A protein surface that mixes acidic side chains with exposed hydrophobic ones poses a double problem: a binder must cover the greasy parts without burying charges that have no partner. Such is this site on the urease accessory protein UreG from Ligilactobacillus, and the binder is a nanobody. All structures and binding outcomes here come from computation, not measurement.

Target sequence: MTKTKTLTLGICGPKDVGKTLLIKRVTEILAHRYTIATLTNGVFTVEKINYVPPTTLEDMDLVDELNLLHLSGKIDLILVERPELQPAKIKTDAVIYLLDASTKSPRLPNLRGLILLNKIDLATYHRIDLATLQAQVAADQDQAEVLLTDLKDNQGLQNIVCWIEKNLENL

Starting nanobody: QVQLVESGGGLVQAEGSLRLSCLVSGDGLFNVLLGWYRQAPGKQREFVARINSGGKAGYADSVRGRFTISKDNSKKTLYLQMGSLQPEDTAVYYCRLGVLGLYWGQGTQVTVSS

Folding the sequences together gives this model.
């Protein structure tokens, strides 16, 4: 079996912060160039491949499926929606962590990946100093980039896509 | 190259039993989620059973209690033991790696007569 490099990204953050919307937007943009698999709520979806829906998958089933996707050499990008950063049976190469810029969030550990301060429209409405918040979040990070976004209105989306593409090229 | 070769299909009377086999060829491809699917004439292909690398099995409601999925790691062979067969079980049965449509076998016909 010929192996090709596959980038696996965890899409993490609190409930209702925009994880599923991000996955939808990224897939809409990148699927014409890349074969993308997504895992949301225990359900895999793959663009351009016939999909036969399974019953609900358990954790080991998900690990096995991810191993198969990596071994197949047919998938460029895997997006895994997760509610938290906890070490899990599912390995990722990097994380995109979403926060709600309009509410107070806990401090994040040092991440390898991207941090999105989302819902900047609501944060602006509440008079939150976005530049100061961005700087405070970035101060805790050695490597992770911090972006201001409003995914509902596609603000900041191109920067996310560029970051993903850079990571695809660095495989 | 990945190869999935099903065997063991045939004609059987209602309430009978049949055992399907699937030989999986390919480096590391047996230690993934393995499954059986089926397709009756004029219908969509449907899930039957799966078994993960840890040996835990899952079944469609329509076959639970009647079918048993298993595997032999040394022979790289996946099995489906089918009992209490009914005419509604008539279909082409497919061995598959994973839940996505990446790798399928050629299928083996199972026909259950009343």

Residues are numbered sequentially along each chain, not by an antibody scheme. Mutations are always in the binder.

## Round 1: N52F+L97D

Should the binder carry N52F+L97D, its affinity is predicted to fall sharply. Its Asn52, in CDR2, hydrogen-bonds to target Asp61, and its Leu97, in CDR3, rests against target Leu68. The variant has no reliable pose. Losing that hydrogen bond or putting a charge beside a leucine could each be responsible.

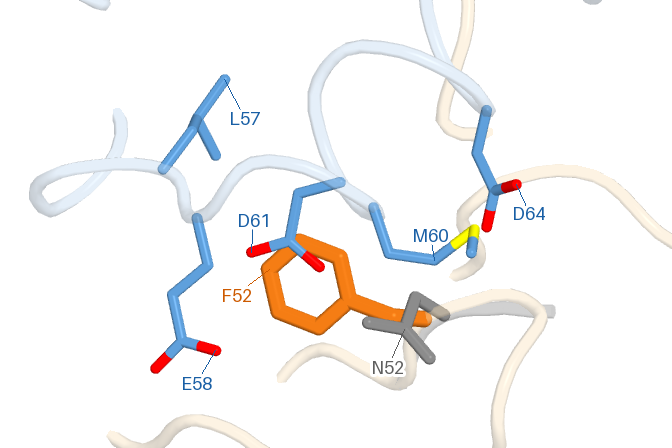
N52F laid onto the earlier pose near target Met60 and Asp61, with the old side chain gray, the new one orange and target residues blue. The close-ups each come from a single predicted structure, whose polar contacts are dashed; only those that persist from model to model count as bonds in the text.

## Round 2: L33F

For the binder carrying L33F, predicted association is disfavored relative to the best design so far. Leu33, in CDR1, lies against target Asp61. The variant cannot be placed with confidence, but a rigid ring may be too bulky here.

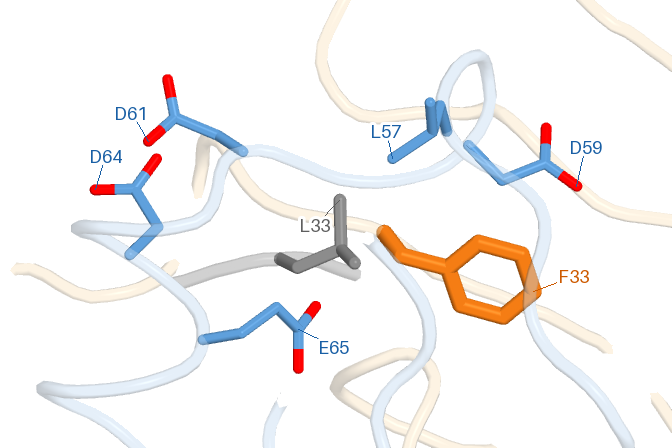
L33F with target Asp61, Asp64 and Glu65.

## Round 3: N31K+R50F

The predicted change in binding for N31K+R50F is a decrease, and the pose is uncertain. Binder Asn31, in CDR1, only grazes target Asp64. Binder Arg50, in CDR2, forms a salt bridge with target Asp61 and hydrogen-bonds to Thr55 and the Thr56 backbone. Phenylalanine can do neither, making R50F the likelier cause, though it is not tested alone.

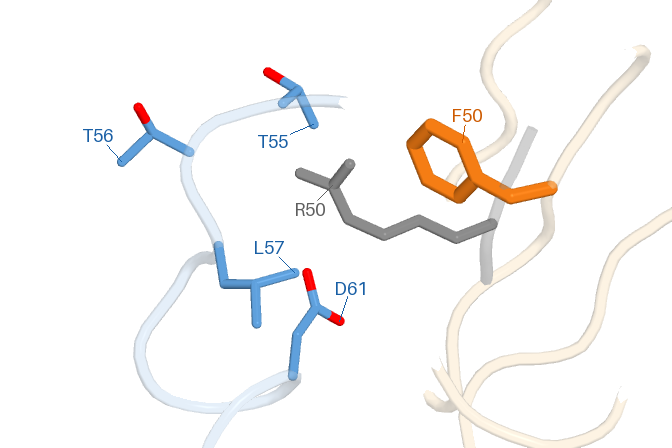
R50F with target Thr55, Thr56, Leu57 and Asp61.

## Round 4: N52D+L97F

With N52D+L97F, predicted binding deteriorates greatly, and no dependable pose emerges. Aspartate replaces the binder's hydrogen-bond donor with a charge that may repel target Asp61, while phenylalanine may crowd target Leu68. The effects cannot be separated.

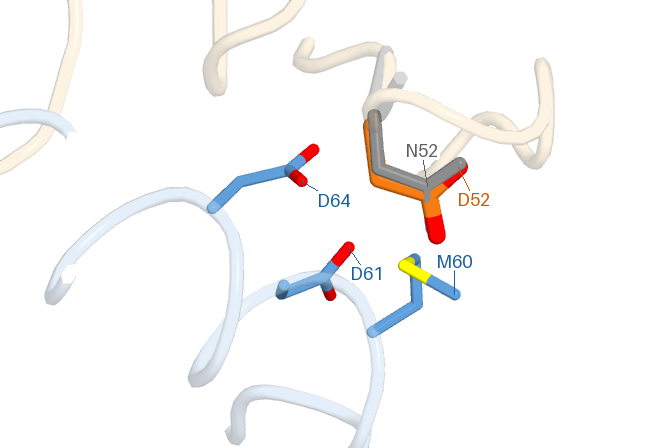
N52D laid onto the earlier pose beside target Met60, Asp61 and Asp64.

## Round 5: S53E

Should the binder carry S53E, its affinity is expected to drop. Ser53, in CDR2, hydrogen-bonds to target Asp64 through backbone and side chain. The variant's placement is unclear, but a longer, negative side chain plausibly suits this close approach to an acid poorly.

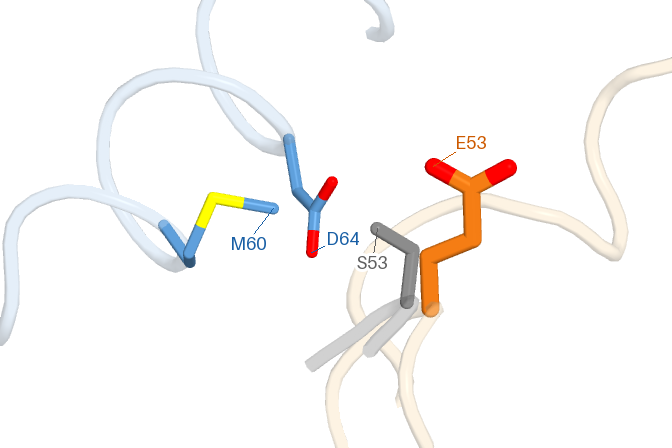
S53E with target Met60 and Asp64.

## Round 6: G54S

For the binder carrying G54S, predicted association is on par with the best design so far. Glycine and serine alike just brush target Met60 from CDR2, so the hydroxyl seems to add nothing. Elsewhere, binder Tyr103 loses contact with target Ser72. The mutation is not kept.

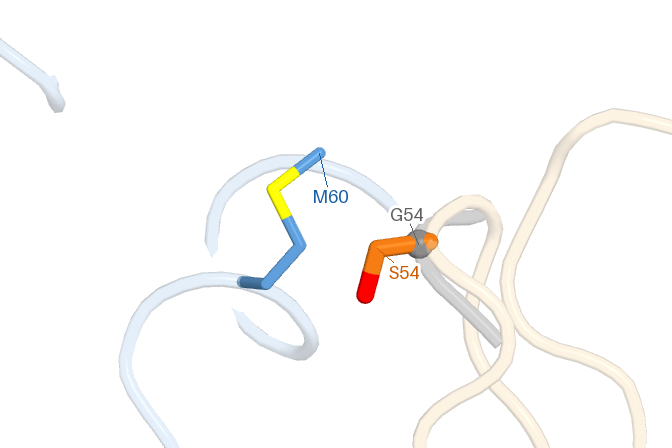
G54S beside target Met60.

## Round 7: G98Y

The computed change in binding for G98Y is a large decrease. Gly98, in CDR3, sits just within reach of target Glu65 and Leu68. The variant has no trustworthy pose; there may be no room for a ring, or the loop may need glycine's flexibility.

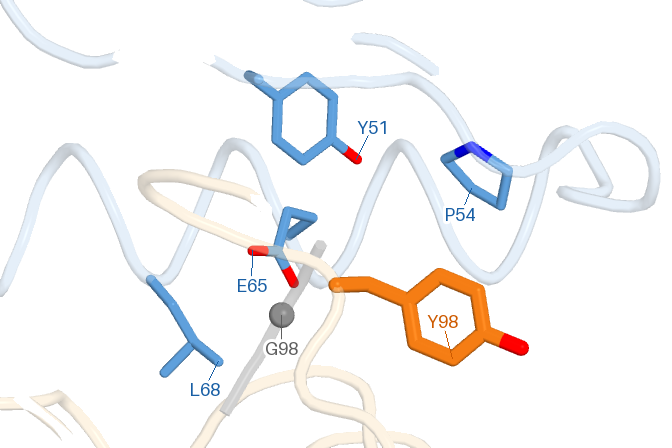
G98Y with target Tyr51, Pro54, Glu65 and Leu68.

## Round 8: Y103F

With Y103F, predicted binding remains about the same. In CDR3, tyrosine contacts target Met1, Leu68 and Ser72, and phenylalanine trades Met1 for Lys74. The hydroxyl appears dispensable, but with no gain, tyrosine stays.

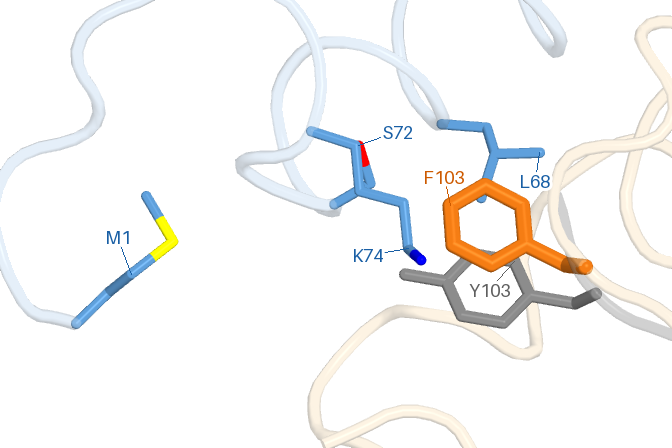
Y103F with target Met1, Leu68, Ser72 and Lys74.

## Round 9: V99R+Y103F

Should the binder carry V99R+Y103F, its modelled affinity falls, and its pose is unresolved. Because Y103F alone is neutral, suspicion rests on V99R. Val99, in CDR3, nestles against target Pro54 and Glu65. Arginine may be too long and polar for this spot, despite the nearby acid.

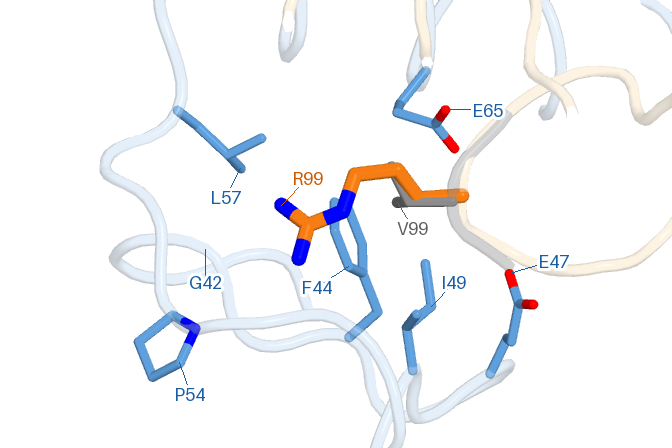
V99R with target Phe44, Pro54, Leu57 and Glu65.

## Round 10: N52Y+Y103L

For the binder carrying N52Y+Y103L, predicted association is weaker than for the best design so far. The pair removes the amide that bonds to target Asp61 and the ring that covers target Leu68. Without a reliable pose or separate tests, either could be the cause.

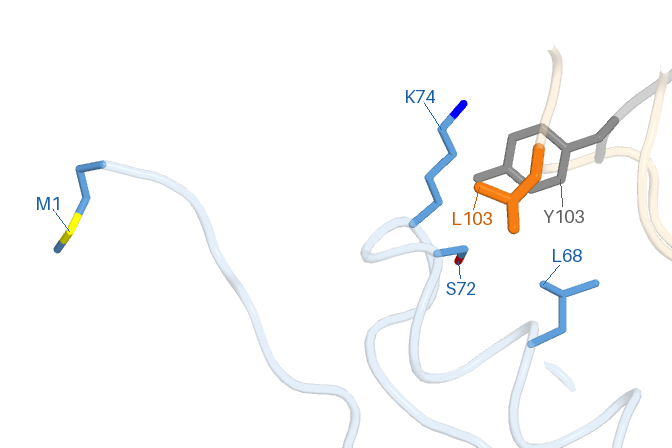
Y103L with target Met1, Leu68, Ser72 and Lys74.

## Round 11: V99I

The predicted change in binding for V99I is an increase. Isoleucine keeps valine's contact and backbone hydrogen bond with target Glu65, and reaches Phe44, Pro53 and Leu57 in place of Pro54. This modest nonpolar extension probably fills the space better, even though binder Tyr37, Leu100 and Tyr103 lose touch with target Val52, Glu65 and Ser72, respectively. V99I is carried forward.

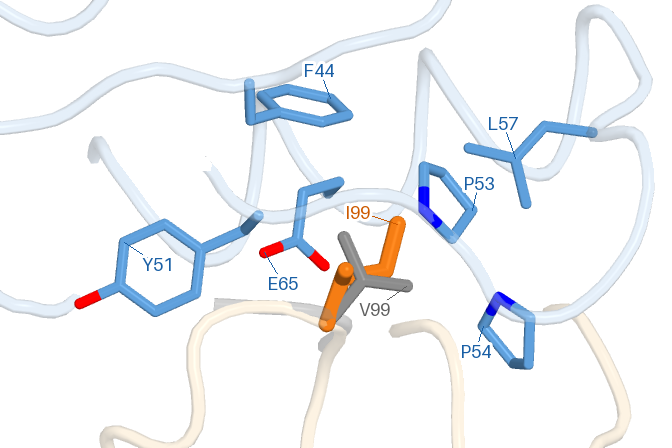
V99I with target Phe44, Pro53, Pro54, Leu57 and Glu65.

## Round 12: G58Y

With G58Y, relative to the best design so far, predicted binding is essentially unchanged. The CDR2 glycine has no lasting target contact, whereas tyrosine leans on target Glu58 and hydrogen-bonds to it. Binder Leu100 regains target Glu65, but framework Phe47 loses target Thr55. New contacts need not bring a net gain, and glycine stays.

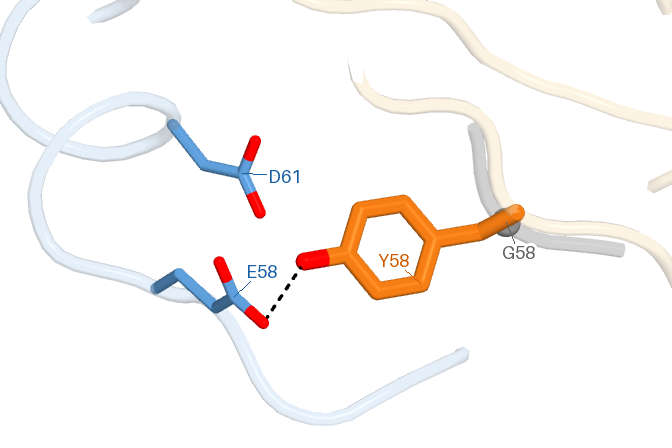
Binder G58Y with target Glu58 and Asp61.

## Round 13: G101L

Should the binder carry G101L, its affinity is predicted to rise. Leucine gives this CDR3 position, previously without steady contact, a hold on target Leu69, probably shielding hydrophobic surface from water. Binder Arg50 also picks up target Leu57, and binder Leu100 meets target Thr45. G101L joins V99I.

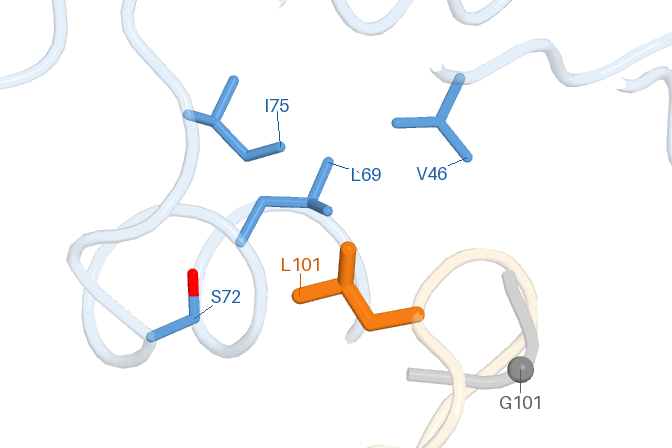
G101L, with the old binder laid onto the new pose, near target Val46, Leu69, Ser72 and Ile75.

## Round 14: L33F

For the binder carrying L33F on top of V99I+G101L, predicted association is strongly disfavored. Position 33 gives up its packing against target Asp61 for a backbone hydrogen bond to Asp64. Binder Asn52 gains a hydrogen bond to target Glu58, while binder Arg50 leaves target Leu57. As in round 2, the ring may fit poorly, though these shifts hardly explain so large a loss.

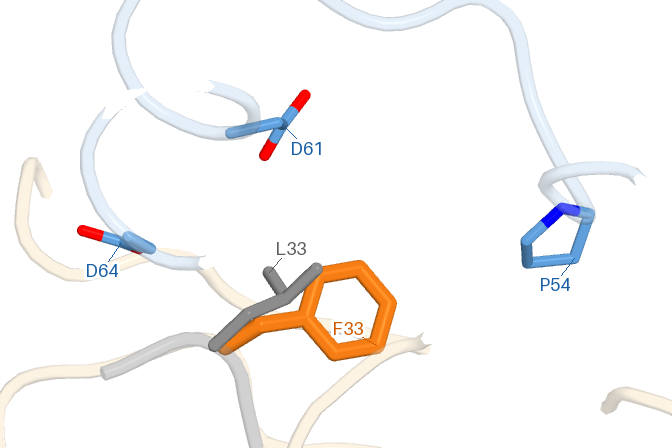
L33F with target Pro54, Asp61 and Asp64.

## Round 15: V32T

The computed change in binding for V32T is negligible. Threonine is shaped much like valine, and either one lets this CDR1 position touch target Leu68. Valine is retained.

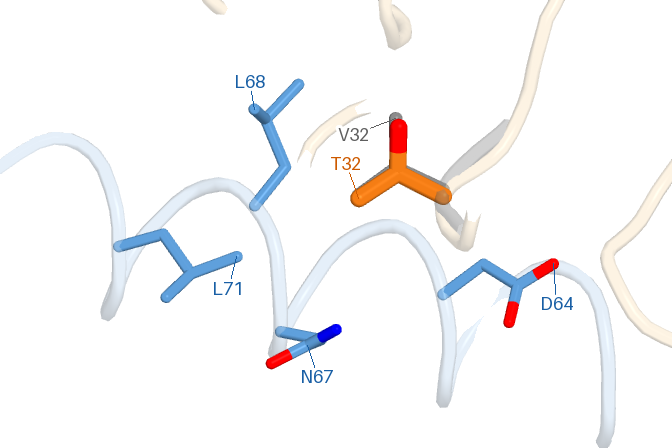
V32T with target Asp64, Asn67, Leu68 and Leu71.

## Round 16: L29M+L100T

With L29M+L100T, relative to the best design so far, predicted binding improves. In CDR1, methionine contacts target Leu71 just as leucine does. In CDR3, threonine gives up target Thr45 and Leu69 but keeps Phe44, Val46, Tyr51 and the backbone hydrogen bond to Glu65. It also settles against Glu65, donates its hydroxyl hydrogen to that acid, and adds a backbone hydrogen bond to Tyr51. This suggests a good match to a partly polar patch, but neither mutation is tested alone. Both are kept.

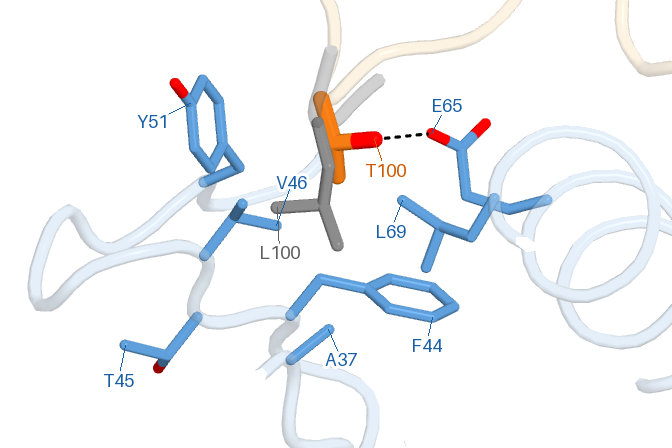
L100T with target Phe44, Val46, Tyr51, Glu65 and Leu69.

## Round 17: S53T

Should the binder carry S53T, its affinity is expected to fall. Threonine preserves serine's hydrogen bonding to target Asp64 and adds packing against it, so the contacts do not explain the loss. Together with S53E, it hints that larger side chains fit poorly. Serine stays.

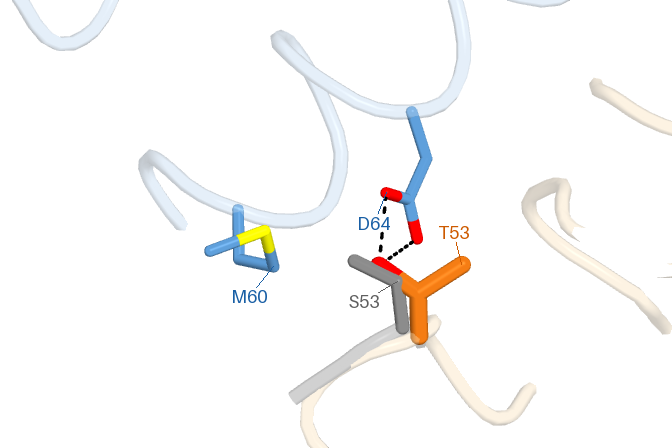
S53T with target Met60 and Asp64.

## The resulting design

The best design overall comes from round 16 and carries L29M+V99I+L100T+G101L. It is predicted to bind far better than the starting nanobody, with moderate confidence in the modelled interface.

Final sequence: QVQLVESGGGLVQAEGSLRLSCLVSGDGMFNVLLGWYRQAPGKQREFVARINSGGKAGYADSVRGRFTISKDNSKKTLYLQMGSLQPEDTAVYYCRLGITLLYWGQGTQVTVSS

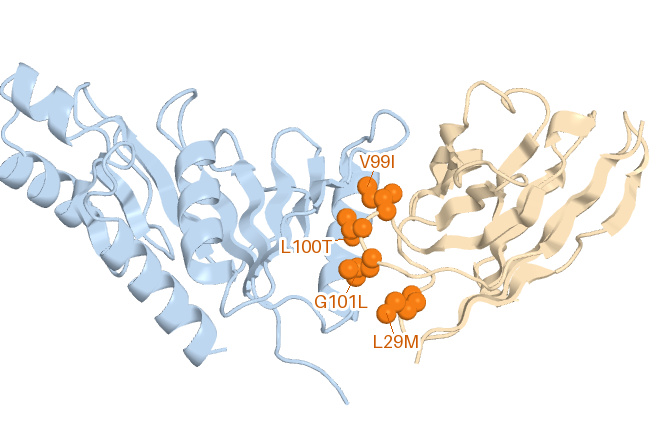
The whole final complex, with the target pale blue, the binder pale orange and side chains that differ from the start as orange spheres.

## What this target wants

Toward the target's acids, the predictions favor keeping hydrogen-bond donors and positive charge in CDR2: Arg50 and Asn52 for target Asp61, a small Ser53 for target Asp64, and Lys56, never varied here, for its salt bridge to target Glu58.

In CDR3 they favor moderate nonpolar side chains. Binder Leu101 covers target Leu69, and binder Ile99 beats valine, although it retains only its contacts with target Glu65 in the final model. Binder Thr100, selected together with Met29, bridges target Glu65 and the patch of Phe44, Val46 and Tyr51. Binder Val32, Leu97 and Tyr103 cover target Leu68, and binder Met29 meets target Leu71.

The predictions disfavor phenylalanine at binder position 33, tyrosine at 98, glutamate or threonine at 53, and probably arginine at 99. Replacing binder Arg50, Asn52 or Leu97 also looks risky, though that evidence comes only from paired mutations.